The starting design was a 92-residue helical minibinder that laid its first and third helices against a patch of strands and loops on its target, 6-carboxy-5,6,7,8-tetrahydropterin synthase from Phycisphaerae. All structures and changes in binding described here came from computation, not experiment.

Target sequence: MAANGRQSPDMWTVSVETHFWASHRLTLPDGSKEPAHSHNFSVTADVGTEKITDMGLVMDFRRLKAMLDKIVADFDNVALDGIDYFKQNNPTAENVAKYIYEQLQPKLHKDVKLEAIRIIEEPGCSAKFTGPH

Starting design: NDRPFTPGEQKPAAEQANVYVLNLENIHKELKAIDEDELAAELQKEIEKFKAIADNPTRKQLQDLKEYLARMKTVYAKKKAEAELRARLQAQ

The predicted pose of the binder on its target:
Amino acid sequence: MAANGRQSPDMWTVSVETHFWASHRLTLPDGSKEPAHSHNFSVTADVGTEKITDMGLVMDFRRLKAMLDKIVADFDNVALDGIDYFKQNNPTAENVAKYIYEQLQPKLHKDVKLEAIRIIEEPGCSAKFTGPH
Amino acid sequence: NDRPFTPGEQKPAAEQANVYVLNLENIHKELKAIDEDELAAELQKEIEKFKAIADNPTRKQLQDLKEYLARMKTVYAKKKAEAELRARLQAQ
């Protein structure tokens, strides 16, 4: 009995994680800046598809990890507020997630979707950017 | 090359040194959180020495600080993994 599940939304997601140590200094609502402080940021990328390859993969974990590592290498040991994007967008965990999303998405094959970038700034304090729906 | 930083190079060098120090201070906080008090005390002594030169580092001092931070990141990752394993075994 063949189900019509091939047209239904079976979804597969793979995830990779990395981290970087960076400082940031937020601009407060009154226009003043907080003192700089550092975090060991955790970054998770979730990539999914409705149709895995003939090998049964969404994509190669090691390739995805290498792409993410390359993006975050530009942040490691950096003051984020000195990066051009963050001069115009407060370097909050939310905006860091969005920036990484925007850097990673164009590198992915069209047959997969970058579902989320998740940033953990401190244990229990996370932000997630899911891109357009 | 041991040449002094030019004024145009010195400001970015000092900014970079202070980022490295902030990362070491965060590692210090993290070591205290996993009860590595002796290692945290040793790290604090090194932080004080690097803070003293961070606003005007030589090329060698900046490189030494960079290398020290890389070593402390490795040490911290190992201690964190050990602390997590110990906590998991105690939960059994």

Along the binder's first helix, Gln16, Val19 and Tyr20 met the target loop spanning Asn77 to Ala79, and Leu22 rested against target Ala36. Binder residues Asn23, Asn26 and Ile27 gathered around target Trp21, joined by Lys73 and Tyr76 from the third helix, while Lys29 and Glu30 lay near target Glu122. Below, residues belong to the binder unless assigned to the target.

## Variant 1: positions 22 and 23

With arginine in place of Leu22 and aspartate in place of Asn23, the modelled interaction became much weaker. Leu22 had touched target Ala36, and Asn23 had hydrogen-bonded to target Ser38 and Asn77. Charges may have suited this uncharged patch poorly, but the variant could not be placed reliably. The start remained the running best.

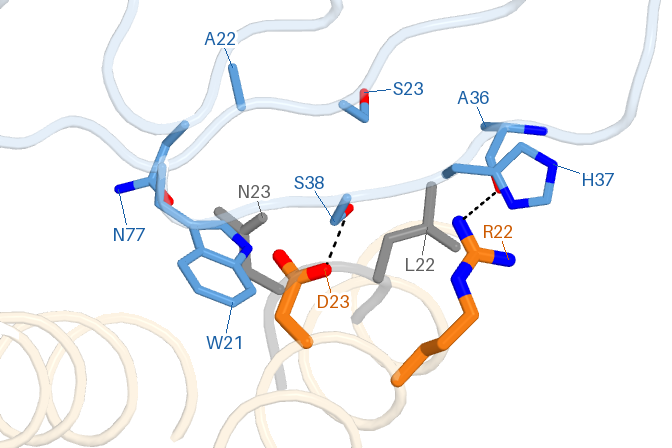
Arg22 and Asp23 (orange) in place of leucine and asparagine (gray), with target residues including Trp21, Ala36, Ser38 and Asn77 (blue). Throughout, dashed lines are the polar contacts of just the one model drawn; the description keeps to bonds found in a majority of the models.

## Variant 2: positions 23 and 69

Isoleucine in place of Asn23, with phenylalanine in place of Leu69, came out ahead in the prediction. Ile23 gave up the asparagine's hydrogen bonds but stayed against target Trp21, and Phe69 leaned on target Asn77, which leucine had only grazed. Asn26 and the Leu22 backbone gained hydrogen bonds to target Ser38, although some contacts lapsed, including the Lys29 salt bridge to target Glu122. Added nonpolar contact may have outweighed the losses. Both substitutions entered the running best.

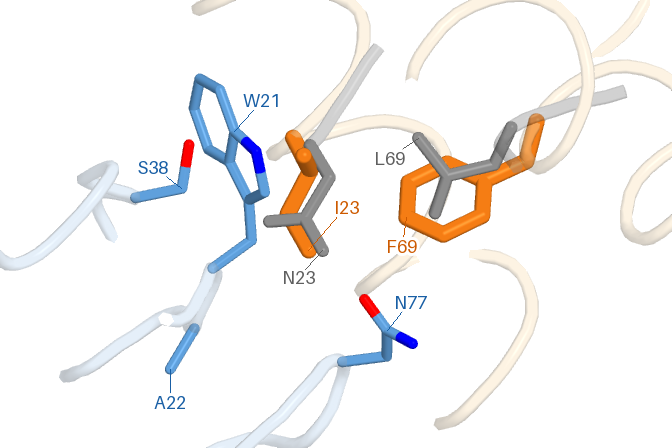
Ile23 and Phe69 in place of asparagine and leucine, with target Trp21, Ser38 and Asn77.

## Variant 3: positions 33 and 50

Arginine in place of Ala33 and tyrosine in place of Phe50 left predicted binding essentially unchanged and were not kept. Neither position, on the first and second helices respectively, engaged the target consistently before or after.

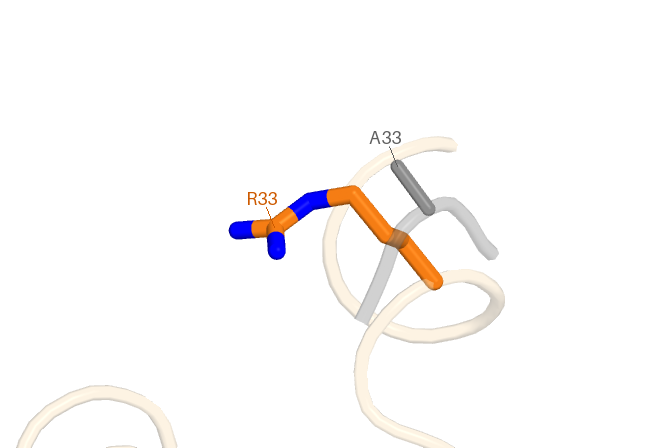
Arginine in place of Ala33, with no target residue near enough to draw.

## Variant 4: positions 69 and 73

The predicted effect of glutamine in place of Phe69 and glycine in place of Lys73 was strongly negative. Lys73 had lain along target Trp21, paired its charge with target Asp76 and hydrogen-bonded to target Asn77, which Phe69 also touched. Glycine offers no such side chain and can loosen a helix, perhaps explaining why no dependable complex emerged.

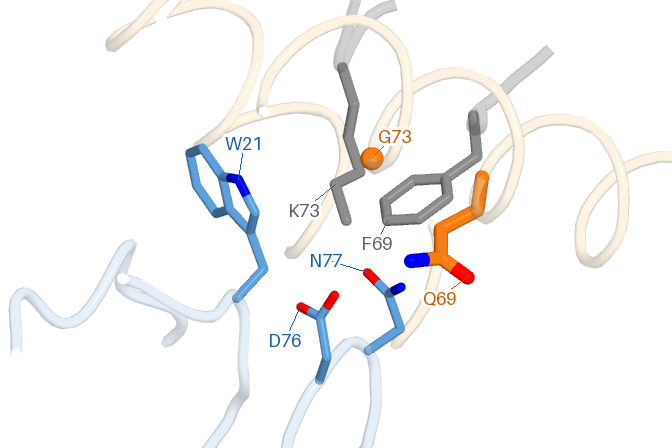
Gln69 and Gly73 in place of phenylalanine and lysine, with target Trp21, Asp76 and Asn77.

## Variant 5: positions 16 and 19

A variant with histidine in place of Gln16 and phenylalanine in place of Val19 was expected to be a much weaker binder. Gln16 had hydrogen-bonded to the backbone of target Asn77, while Val19 fitted against target Val78 and Ala79. The new arrangement was uncertain, but the rings may have crowded this loop.

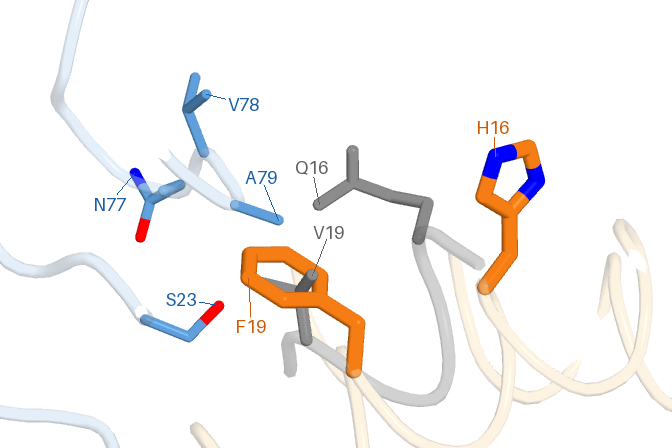
His16 and Phe19 in place of glutamine and valine, with target Asn77, Val78 and Ala79.

## Variant 6: positions 22 and 29

Phenylalanine in place of Leu22, with leucine in place of Lys29, fell far behind in the prediction. Leu22 had contacted target Ala36 and Ser38, whereas Lys29 scarcely reached target Glu122. Excess bulk at position 22 was a possible cause, though there was no trustworthy structure to confirm it.

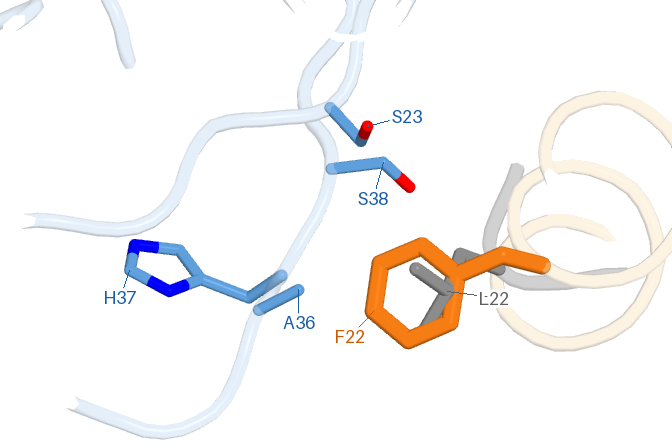
Phenylalanine in place of Leu22, with target Ala36, His37 and Ser38.

## Variant 7: positions 22 and 69

The modelled interaction held about level with valine in place of Leu22 and isoleucine in place of Phe69. Val22 sat against target Ser38 instead of target Ala36, and Ile69 only brushed target Asn77. Tyr20 and Ile23 picked up contact with that asparagine, possibly compensating. Neither substitution was retained.

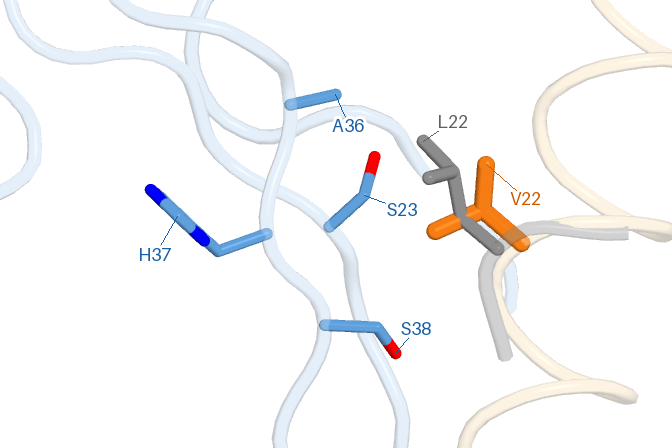
Valine in place of Leu22, with target Ala36, His37 and Ser38.

## Variant 8: positions 26 and 76

Glutamine in place of Asn26 and arginine in place of Tyr76 had a roughly neutral predicted effect and were set aside. Both new side chains still met target Trp21. Arg76 added a hydrogen bond to target Asn40, but position 26 lost its bond to the target Ser38 backbone, and Lys73 lost its polar links to target Asp76 and Asn77. Gains and losses may have cancelled.

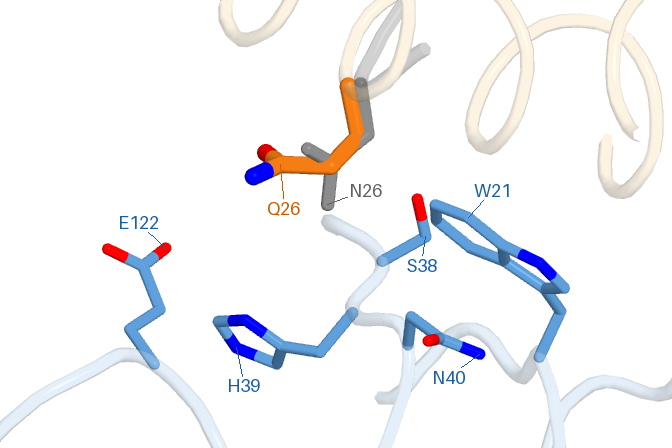
Glutamine in place of Asn26, with target Trp21, Ser38 and Asn40.

## Variant 9: positions 16 and 76

With methionine in place of Gln16 and arginine in place of Tyr76, the predicted effect was strongly negative. No binding geometry could be assigned with confidence. Since Arg76 had been tolerated in variant 8, suspicion fell on methionine, which cannot donate glutamine's hydrogen bond to the target Asn77 backbone.

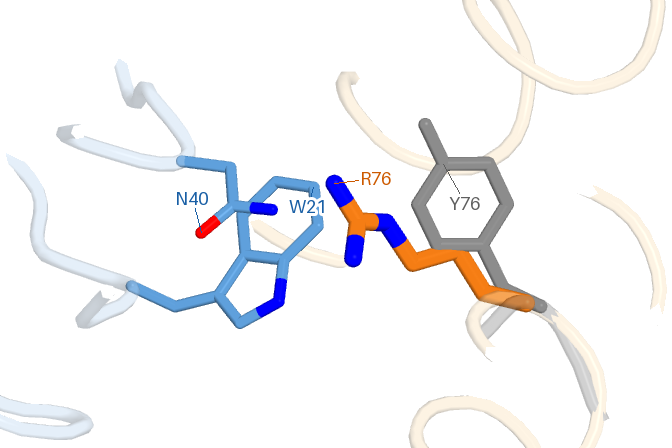
Arginine in place of Tyr76, overlaid on the earlier design's pose, with target Trp21 and Asn40.

## Variant 10: positions 22 and 26

Histidine in place of Leu22 and glutamate in place of Asn26 made the modelled interaction weaker. His22 still touched target Ala36, and Glu26 lay against target Trp21 and Ser38, but neither position kept its hydrogen bond to that serine. This loss, or an added negative charge near target Glu122, may have been responsible.

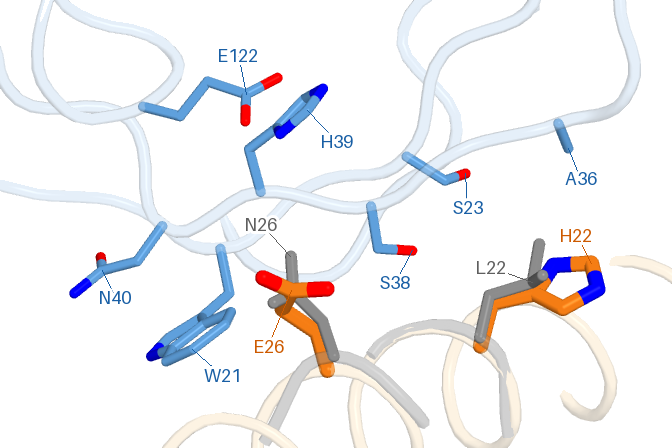
His22 and Glu26 in place of leucine and asparagine, with target Trp21, Ala36, Ser38 and Glu122.

## Variant 11: positions 23 and 26

The prediction put valine in place of Ile23, combined with alanine in place of Asn26, far behind the running best. Both substitutions shortened side chains that had covered target Trp21, and alanine could not reproduce the bond to target Ser38. Too little contact probably remained, though the new contacts were unresolved.

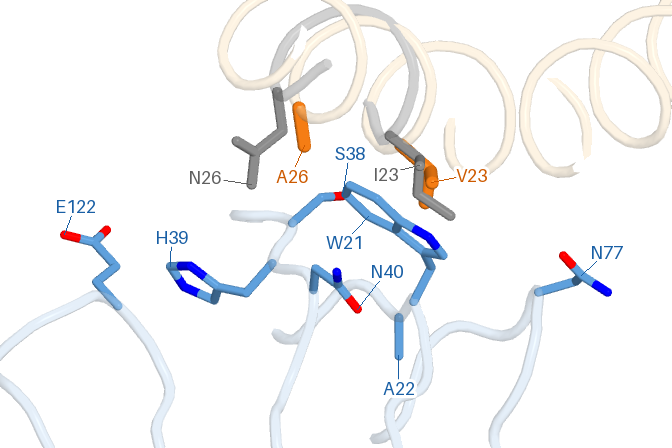
Val23 and Ala26 in place of isoleucine and asparagine, with target Trp21, Ser38 and Asn77.

## Variant 12: positions 26 and 27

Isoleucine in place of Asn26 and serine in place of Ile27 were expected to give a far weaker binder. The pair removed a hydrogen-bonding partner for target Ser38 and put a small polar group where isoleucine had met target Trp21. Either change could explain the lack of a well-defined complex.

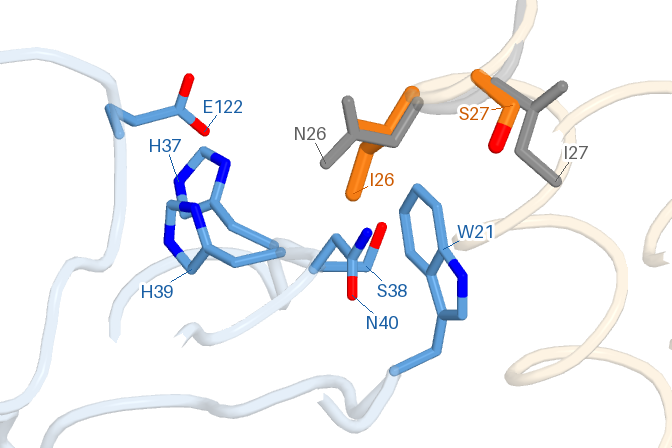
Ile26 and Ser27 in place of asparagine and isoleucine, overlaid on the earlier design's pose, with target Trp21 and Ser38.

## Variant 13: positions 26 and 63

Glutamine in place of Asn26, with glutamate in place of Gln63, came out about even in the prediction and was not adopted. Position 63 had no lasting target contact in either form. Gln26 again touched target Trp21 without bonding to target Ser38, suggesting that this hydrogen bond was dispensable.

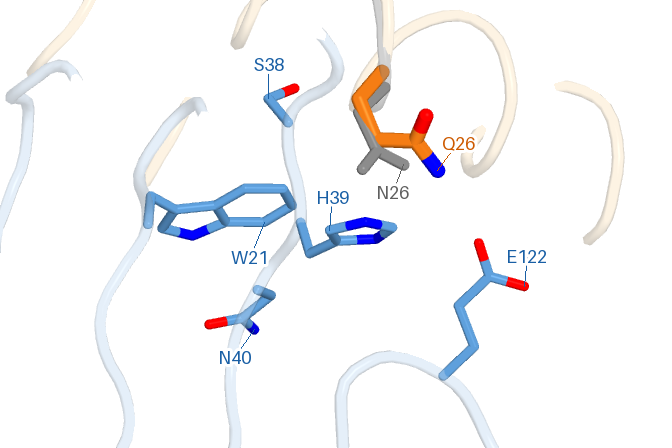
Glutamine in place of Asn26, with target Trp21, Ser38 and His39.

## Variant 14: positions 19 and 76

The modelled interaction weakened sharply with leucine in place of Val19 and glutamine in place of Tyr76. Leucine may have been too long for the space beside target Val78 and Ala79, and glutamine removed an aromatic neighbour of target Trp21. The variant's placement was doubtful, and the two effects could not be separated.

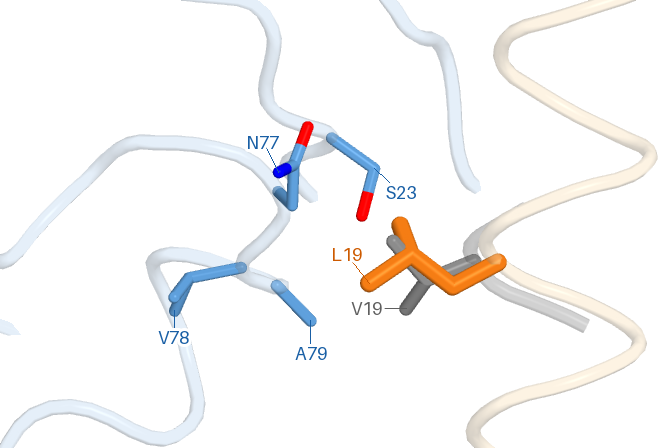
Leucine in place of Val19, with target Asn77, Val78 and Ala79.

## Variant 15: positions 23 and 69

The predicted effect of leucine in place of Ile23 and valine in place of Phe69 was strongly positive. Where isoleucine had met only target Trp21, Leu23 also reached target Ala22 and Asn77. Val69 largely withdrew from that asparagine as Tyr20 returned to it. Lys29 regained its salt bridge to target Glu122, while Asn26 lost its bond to target Ser38. Leucine branches farther from the backbone and favors helices, so it plausibly fitted better, although neither substitution was tested alone. This variant became the running best.

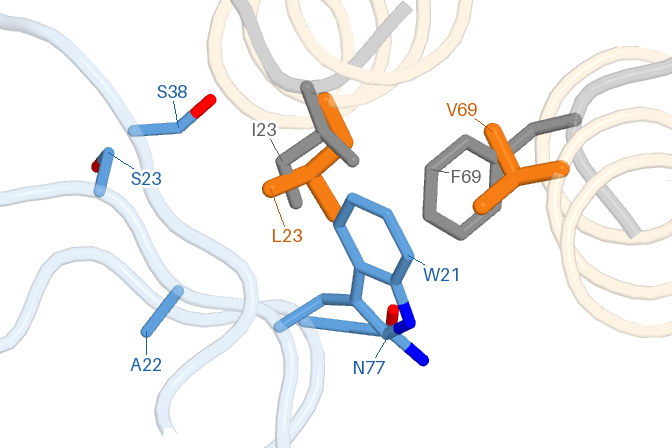
Leu23 and Val69 in place of isoleucine and phenylalanine, with target Trp21, Ala22 and Asn77.

## Variant 16: positions 19 and 73

Threonine in place of Val19 and isoleucine in place of Lys73 came out far behind in the prediction. Threonine introduced a hydroxyl where valine had faced nonpolar target Val78 and Ala79, and isoleucine could not replace lysine's polar bonds to target Asp76 and Asn77. Both mismatches may have contributed, but no credible arrangement was obtained.

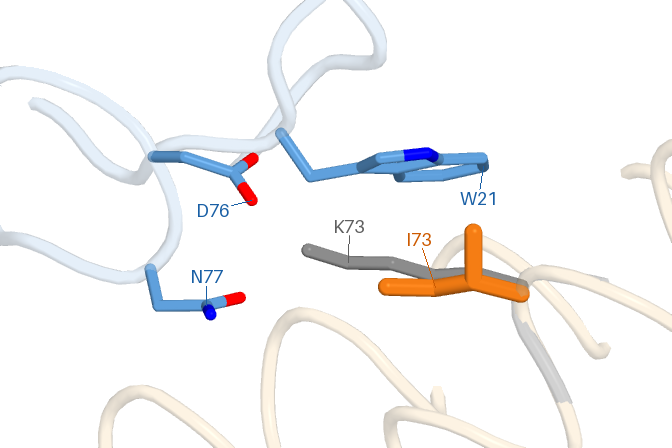
Isoleucine in place of Lys73, overlaid on the earlier design's pose, with target Trp21, Asp76 and Asn77.

## Variant 17: positions 30 and 33

With tyrosine in place of Glu30 and arginine in place of Ala33, the design was expected to be a stronger binder. Glu30 had held a negative charge near target Glu122, whereas Tyr30 made no persistent contact and Arg33 just skimmed that glutamate. Asn26 also recovered its bond to the target Ser38 backbone. Because Arg33 had brought no evident benefit in variant 3, relief of repulsion seemed the likelier cause. Both substitutions were carried forward.

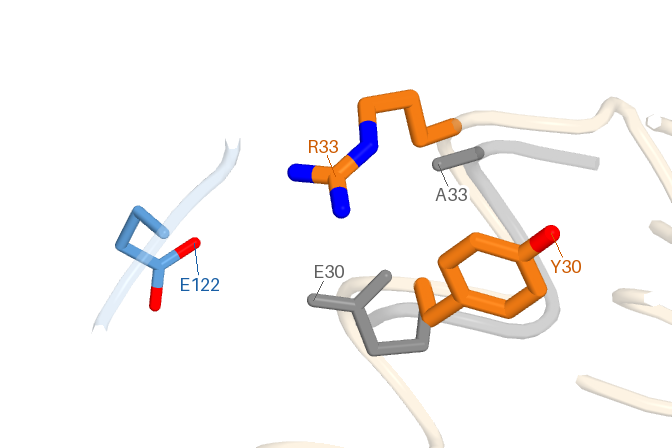
Tyr30 and Arg33 in place of glutamate and alanine, with target Glu122.

## Variant 18: positions 22 and 27

Arginine in place of both Leu22 and Ile27 made the modelled interaction much weaker. The original side chains had supplied nonpolar contact with target Ala36 and Trp21, respectively. Long, charged replacements probably suited those surfaces poorly, and the binder's position was left undetermined.

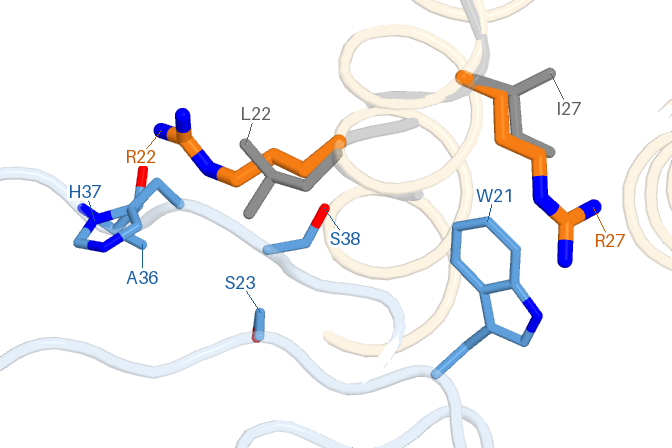
Arg22 and Arg27 in place of leucine and isoleucine, overlaid on the earlier design's pose, with target Trp21 and Ala36.

## Variant 19: positions 27 and 73

Leucine in place of Ile27 and methionine in place of Lys73 had a large negative predicted effect. Methionine resembles lysine's hydrocarbon stem but lacks the charged tip that had engaged target Asp76 and Asn77, while leucine may have altered the fit against target Trp21. No reliable complex was available to distinguish these explanations.

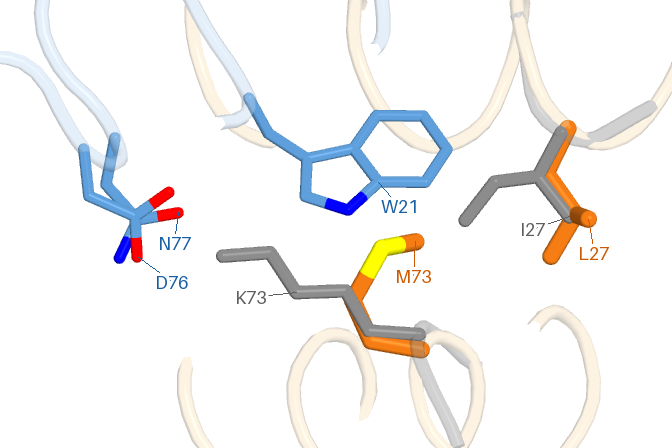
Leu27 and Met73 in place of isoleucine and lysine, overlaid on the earlier design's pose, with target Trp21, Asp76 and Asn77.

## The resulting design and the target's preferences

Variant 17 was the best overall, far ahead of the start in the prediction and with a confidently modelled interface. It differed from the start by Leu23, Tyr30, Arg33 and Val69.

Final design: NDRPFTPGEQKPAAEQANVYVLLLENIHKYLKRIDEDELAAELQKEIEKFKAIADNPTRKQLQDLKEYVARMKTVYAKKKAEAELRARLQAQ

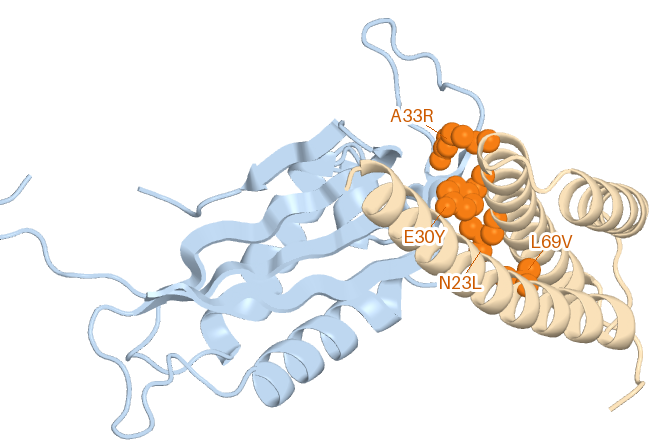
The final complex, with the target pale blue, the binder pale orange and side chains that differ from the start as orange spheres.

The predictions favored a binder that surrounded target Trp21 with leucine at position 23, isoleucine at 27, a neutral amide at 26 and a large side chain at 76, either tyrosine or, alongside Gln26, arginine. At the target's Asp76 to Ala79 loop, they favored a hydrogen-bonding glutamine at 16, a compact valine at 19 and a positively charged lysine at 73, with Tyr20 adding contact. Leucine or valine suited position 22, and a small nonpolar residue sufficed at 69.

Because substitutions came in pairs, the cautions for single positions remained inferences. The predictions argued against acidic residues near target Glu122, rings or charges at position 22, larger or polar residues at 19, shortened side chains around target Trp21, and replacement of Gln16 or Lys73.